The binder covers a patch made of a helix, the loop after it and neighbouring strands, where several glutamates lie among nonpolar side chains. This surface belongs to a transcriptional regulator of the AsnC family, and the binder is a nanobody. All structures here are models, and every verdict on binding is a prediction drawn from them, not a measurement.

Target sequence: MSTCVFIQIRCRPGSTYRVAEEVALREIHSELYSTSGDYDLLMKLYIPSGKDIGVYINDNLLDIEGIERSLTTMTFKAF

Starting nanobody: QVQLQESGGGLVQAGGSLRLSCAASAAKIDLYHMGWYRQAPGKERAAAAAATSDGRPYAADSVKGRFTISRDNAKNTVYLQMNSLKPEDTAVYYCAAFDKYDPNKRYWGQGTQVTVSS

Numbering runs sequentially along each chain, without an antibody scheme. The target's helix presents E21, E22, A24, L25 and R26, its loop carries E27 and H29, and a strand continues from S30 to S34. At the start, the nanobody's binding loops CDR1 and CDR2 meet the helix, CDR3 reaches across to the loop and strand, and framework residues gather around target R26 and E27. Each variant edits the nanobody and is compared with the parent, the best design so far.

## Variant 1: position 52

What happens with T to D at position 52, in CDR2? The variant scores far below the parent. T52 rests against target E21 and L25, whereas the aspartate version cannot be placed reliably on the target. A likely reason is that its negative charge is repelled by the glutamate and poorly accommodated beside the leucine.

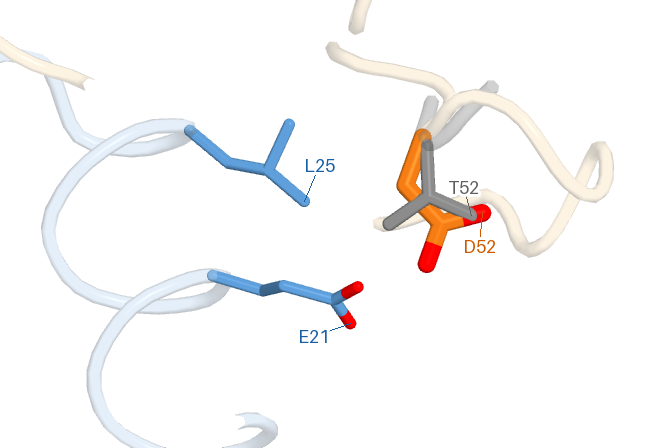
T to D at position 52, laid onto the parent's pose, with the old side chain gray, the new one orange and target E21 and L25 blue. Dashes in these pictures mark polar contacts in a single prediction; the description keeps to bonds found in a majority of the models.

## Variant 2: position 104

How does N to S at position 104, in CDR3, fare? It is predicted to diminish binding sharply. N104 lies against target E31 and hydrogen bonds to the backbone of target L32. With serine, no dependable complex emerges. Serine is also polar, but may be too short to reach the strand.

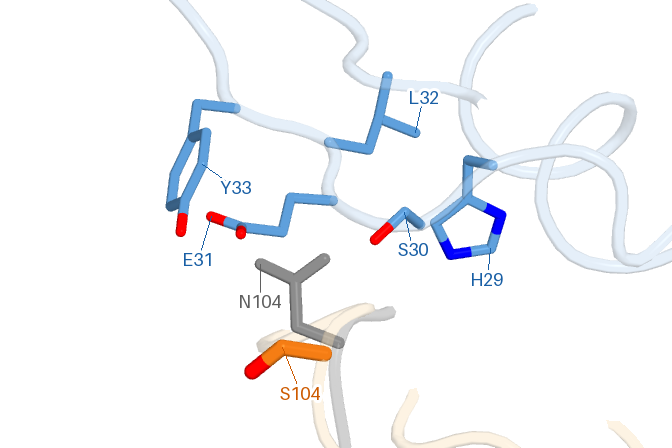
N to S at position 104, laid onto the parent's pose beside target H29 to Y33.

## Variant 3: positions 33, 103 and 104

What comes of combining H to D at position 33, P to Q at position 103 and N to I at position 104? The modelled interaction gets much weaker. In the parent, H33 of CDR1 touches target E21 and L25, while P103 and N104 hold the stretch from target H29 to L32. The variant's placement is uncertain. An acid near target E21 and the loss of the asparagine's hydrogen bond are both plausible causes, but no single edit can be blamed.

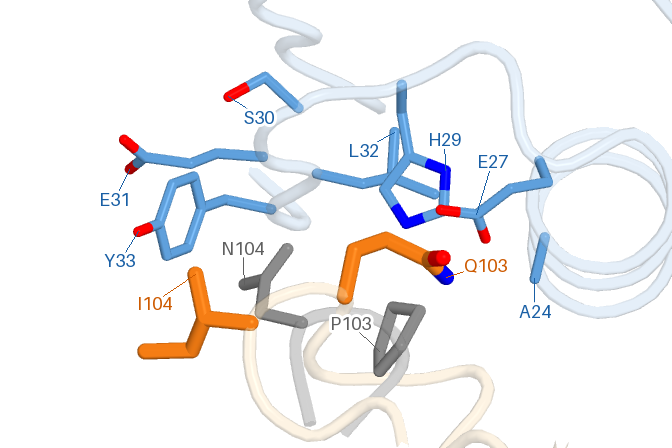
P to Q at position 103 and N to I at position 104, laid onto the parent's pose near target H29, E31 and L32.

## Variant 4: position 103

What does P to W at position 103 do? It is predicted to boost binding, and this variant becomes the parent. Proline touches target L32 and makes a backbone hydrogen bond to target H29. Tryptophan keeps both and spreads over target Y17, A20, Y33, S34 and L41. Its broad ring appears to cover a largely nonpolar area between helix and strands that proline leaves unused.

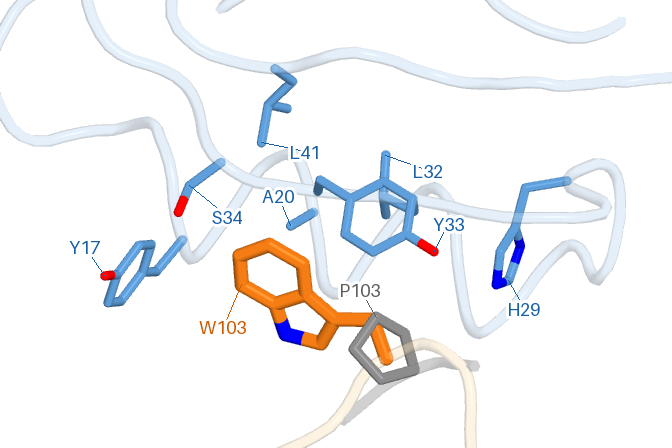
P to W at position 103, among target Y17, A20, L32, Y33 and L41.

## Variant 5: positions 33, 53 and 98

How do H to G at position 33, S to T at position 53 and F to L at position 98 work together? The variant scores above the parent, and all three edits carry forward.

G33 trades histidine's packing on target E21 and L25 for a backbone hydrogen bond to E21. In CDR2, where serine had no lasting contact, T53 bonds to that glutamate through both backbone and side chain. In CDR3, L98 settles against target E21, A24 and L25, whereas phenylalanine only grazed the surface. Elsewhere, binder R45 gains a salt bridge to target E27, while binder R56 loses its bridges to target E21 and E22. The loops seem to fit the helix more closely, though the credit cannot be divided among the edits.

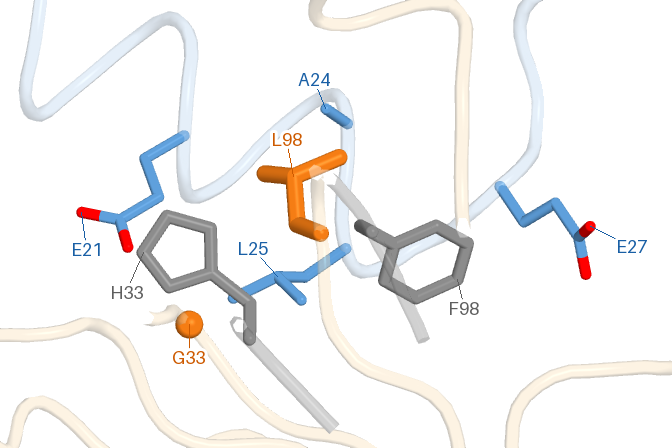
F to L at position 98 and H to G at position 33, with target E21, A24, L25 and E27.

## Variant 6: position 103

What follows from W to L at position 103? The result is expected to be a weaker binder, so tryptophan stays. Of the ring's wide footprint, leucine retains only target A20, and the neighbouring binder N104 loses its hold on target E31 and L32. Being nonpolar seems insufficient here without the ring's breadth.

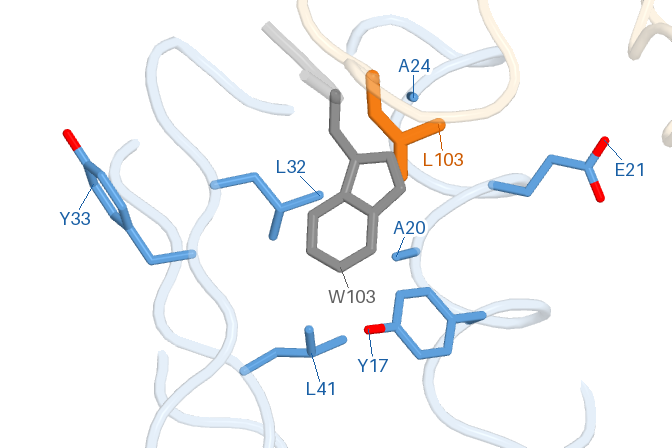
W to L at position 103, with target Y17, A20, L32 and L41.

## Variant 7: position 33

Where does G to L at position 33 leave the design? It scores far below the parent. Leucine touches target E21 and L25, but glycine's backbone hydrogen bond to E21 disappears, and binder Y37, A47 and T52 each give up some packing. The added side chain may prop the nanobody away from the helix, costing more than it contributes.

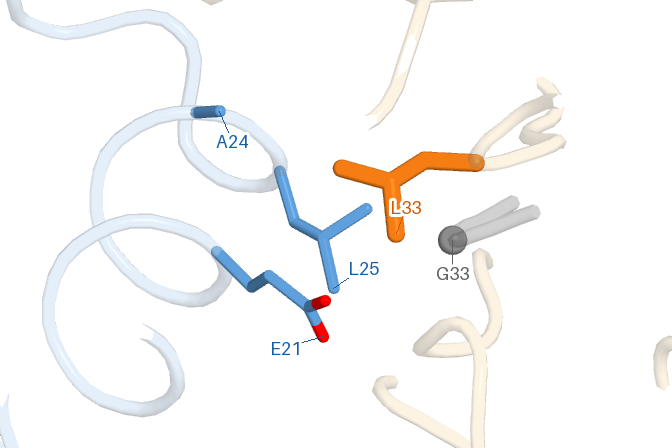
G to L at position 33, beside target E21, A24 and L25.

## Variant 8: position 33

And G to F at position 33? The modelled interaction gets much weaker. Glycine's backbone bonds to target E21, but with phenylalanine there is no trustworthy arrangement from which to read contacts. A rigid ring probably needs more room than this close approach allows.

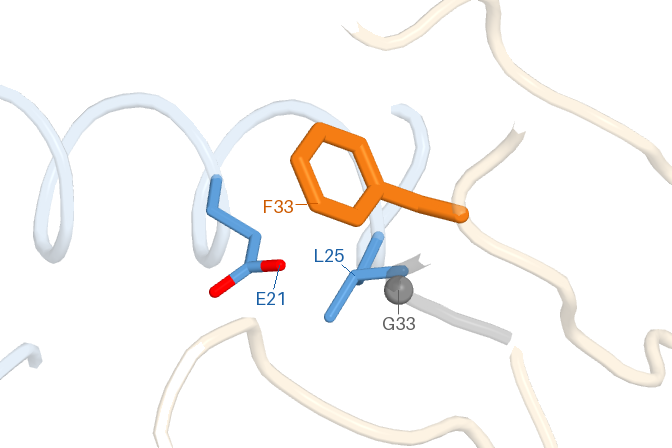
G to F at position 33, beside target E21 and L25.

## Variant 9: position 52

What is the effect of T to M at position 52? The modelled interaction gets stronger, and methionine joins the parent. Threonine touches target E21, E22 and L25, while methionine keeps only the glutamates. Binder T53 gains packing against target E21, though binder W103 and W108 lose touch with target A24 and E27, respectively. A flexible, uncharged chain may lie more comfortably along the glutamates, but the contacts do not clearly explain the gain.

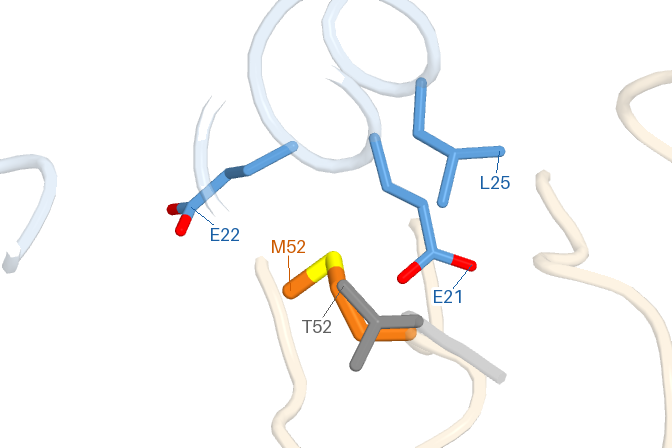
T to M at position 52, with target E21, E22 and L25.

## Variant 10: position 104

How does the design respond to N to V at position 104? The edit is predicted to diminish binding. Valine makes no lasting contact where asparagine held target E31 and L32. Binder Y101 picks up target Y17, but the backbone hydrogen bonds from binder G33 and W103 are lost. Valine's side chain cannot hydrogen bond, which probably loosens CDR3 from the strand.

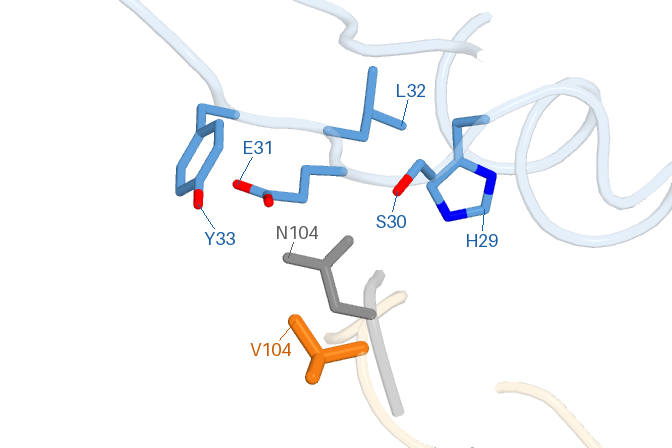
N to V at position 104, beside target H29 to Y33.

## Variant 11: position 32

What about Y to R at position 32, in CDR1? This variant is expected to be a far weaker binder. Tyrosine only brushes target E21, and arginine forms a salt bridge with it. However, binder T53 and L98 stop packing against that glutamate, and binder W103, which now touches it, loses its bond to target H29. The new charge pair seems to disturb an arrangement worth more than the bridge.

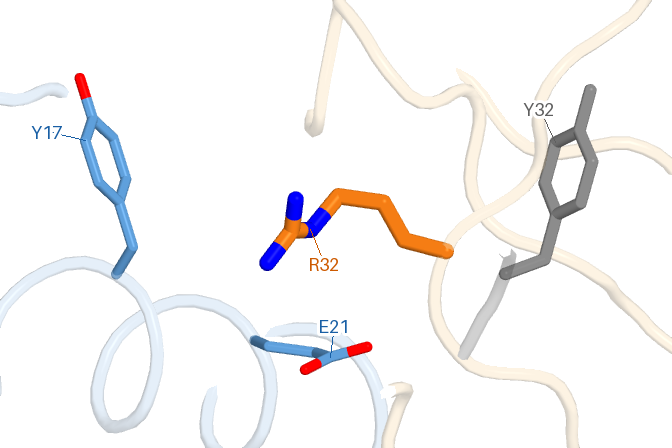
Y to R at position 32, with target Y17 and E21.

## Variant 12: position 104

What does N to K at position 104 bring? It scores far below the parent. Although target E31 offers an opposite charge nearby, lysine finds no steady partner, and asparagine's bond to the target L32 backbone is gone. Binder G33 and W103 also lose their backbone hydrogen bonds. The site appears to depend on the length and geometry of asparagine's amide.

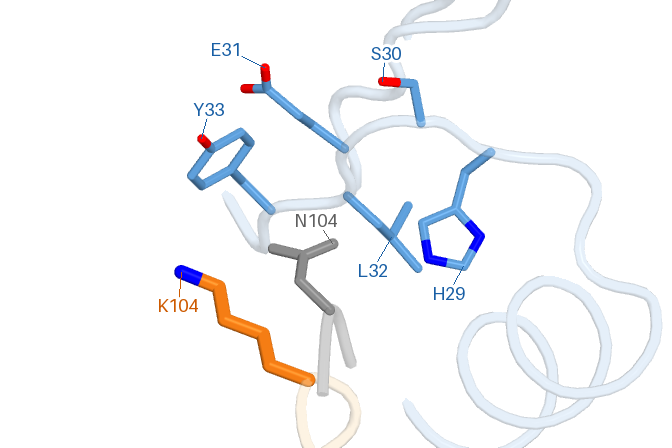
N to K at position 104, beside target H29 to Y33.

## Variant 13: position 33

How does G to E at position 33 turn out? It is predicted to diminish binding greatly. No reliable complex is found, so the cause must be inferred from the parent, where glycine's backbone bonds to target E21. Glutamate would bring both bulk and a like charge to that spot.

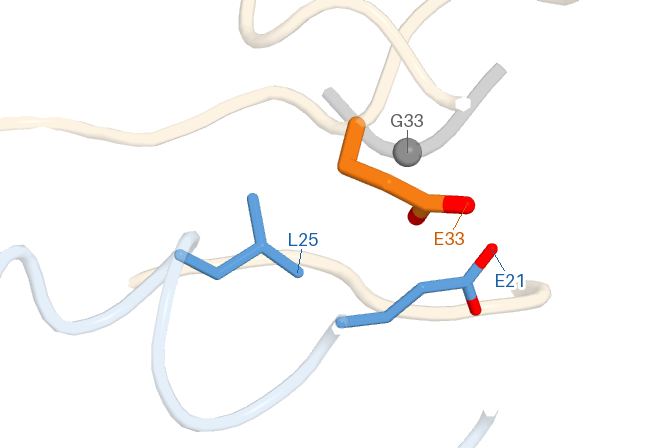
G to E at position 33, beside target E21 and L25.

## Variant 14: position 98

What changes with L to H at position 98? The variant scores about level with the parent, which keeps its leucine. Leucine lies against target E21, A24 and L25, while histidine retains L25 and hydrogen bonds to target E27 and the A24 backbone. Meanwhile, binder R106 loses its own bond to that backbone, and binder G33 its bond to target E21. Gains and losses apparently cancel.

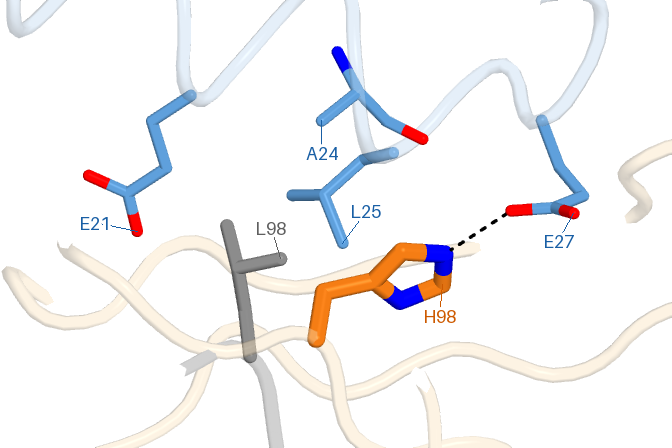
L to H at position 98, with target E21, A24, L25 and E27.

## Variant 15: position 58

How does Y to W at position 58, in CDR2, compare? Predicted binding is essentially unchanged, and tyrosine stays. Either ring leans on target R26, and the larger one finds no further partner, while binder T53 loses its packing against target E21. Extra aromatic surface seems to offer little here.

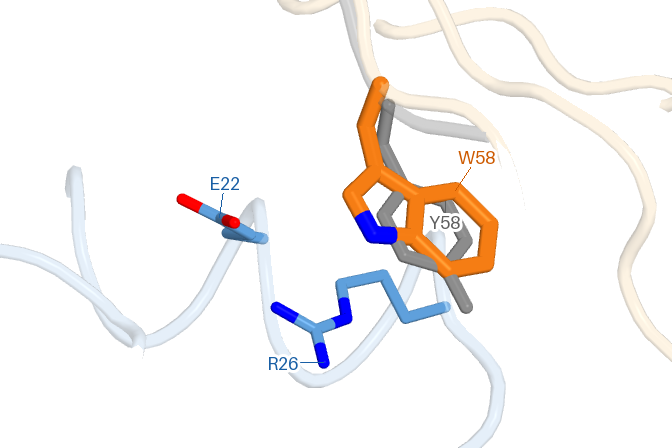
Y to W at position 58, with target E22 and R26.

## Variant 16: position 103

With M52 now in the parent, what does W to L at position 103 do? The modelled interaction again gets weaker. Leucine reaches only target A20 and A24, giving up tryptophan's contacts with the strands and its backbone bond to target H29. Binder G33, L98 and N104 lose contacts too, suggesting that the ring helps seat the wider interface.

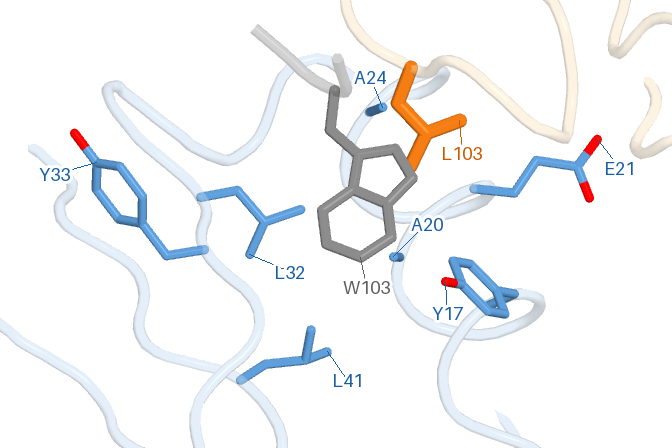
W to L at position 103, with target Y17, A20, A24 and L32.

## Variant 17: position 103

And W to I at position 103? It scores below the parent. Isoleucine touches target A24 and L32 but misses the rest of tryptophan's footprint, and binder N104 lets go of the strand. New contacts from binder K100 and Y101 to the helix do not make up the difference. Like leucine, isoleucine is probably too small to span this area.

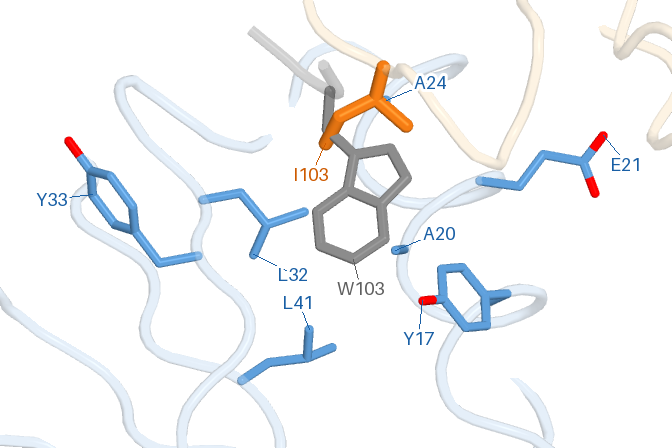
W to I at position 103, with target Y17, A24, L32 and L41.

## Variant 18: position 106

What results from R to K at position 106, in CDR3? The variant is expected to be a stronger binder and becomes the parent. Lysine does what arginine did, lying against target E27, forming a salt bridge with it and hydrogen bonding to the target A24 backbone. The only added contact is between binder Y37 and target L25, so the contacts leave the gain largely unexplained.

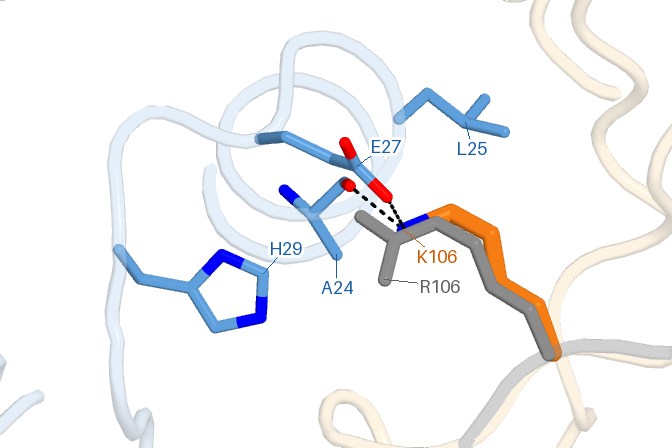
R to K at position 106, with target A24, L25, E27 and H29.

## Variant 19: position 106

How does K to D at position 106 fare? It is predicted to diminish binding severely, and lysine is retained. The aspartate variant has no dependable placement on the target. It replaces the positive partner of target E27 with a short acid, probably turning attraction into repulsion and forfeiting the bond to the target A24 backbone.

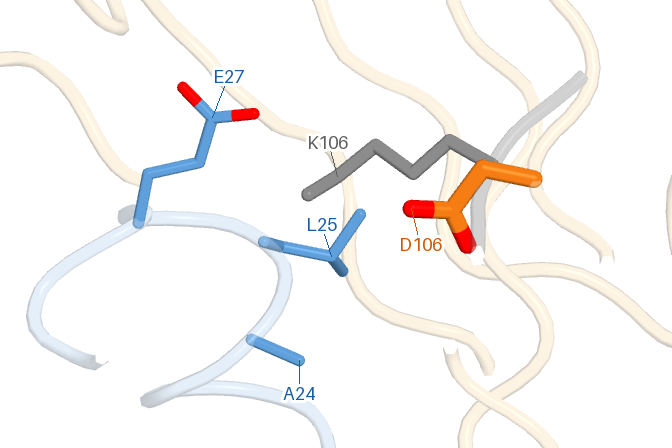
K to D at position 106, laid onto the parent's pose near target A24, L25 and E27.

## The resulting design

Variant 18 is the best overall, scoring far above the starting nanobody with a confidently modelled interface. It carries H to G at position 33, T to M at position 52, S to T at position 53, F to L at position 98, P to W at position 103 and R to K at position 106.

Final nanobody: QVQLQESGGGLVQAGGSLRLSCAASAAKIDLYGMGWYRQAPGKERAAAAAAMTDGRPYAADSVKGRFTISRDNAKNTVYLQMNSLKPEDTAVYYCAALDKYDWNKKYWGQGTQVTVSS

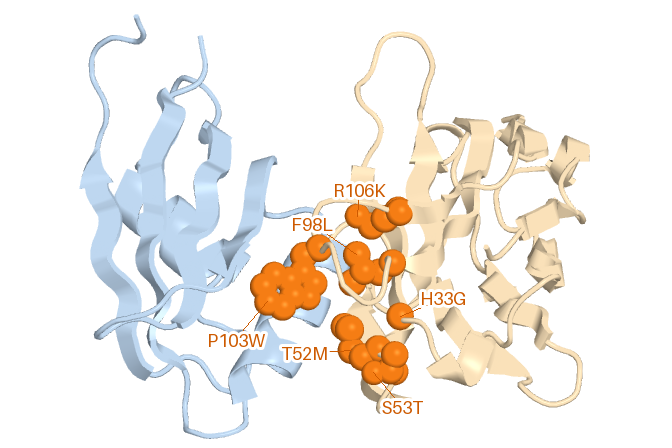
The final complex, with the target pale blue, the binder pale orange and the side chains that differ from the start as orange spheres.

In CDR3, the predictions favor a broad aromatic ring at position 103, where tryptophan spans the target's helix and strands, and asparagine at 104 to bond to the strand's backbone. Position 106 calls for a positive charge facing target E27, with lysine ahead of arginine.

Around target E21 and E22, they favor glycine at binder position 33 and uncharged methionine at 52. Hydrogen-bonding threonine at 53 and leucine at 98 complete this arrangement, although their benefit is seen only together with the glycine. There is some freedom, since histidine does about as well as leucine at 98, and tryptophan about as well as tyrosine at 58.

The predictions argue against acids at binder positions 33, 52 and 106, bulk at 33, smaller aliphatic side chains at 103, and every replacement tried at 104. They also disfavor arginine at 32. Even on this glutamate-rich surface, a new salt bridge appears to be a poor trade when it disturbs the packing and backbone hydrogen bonds already in place.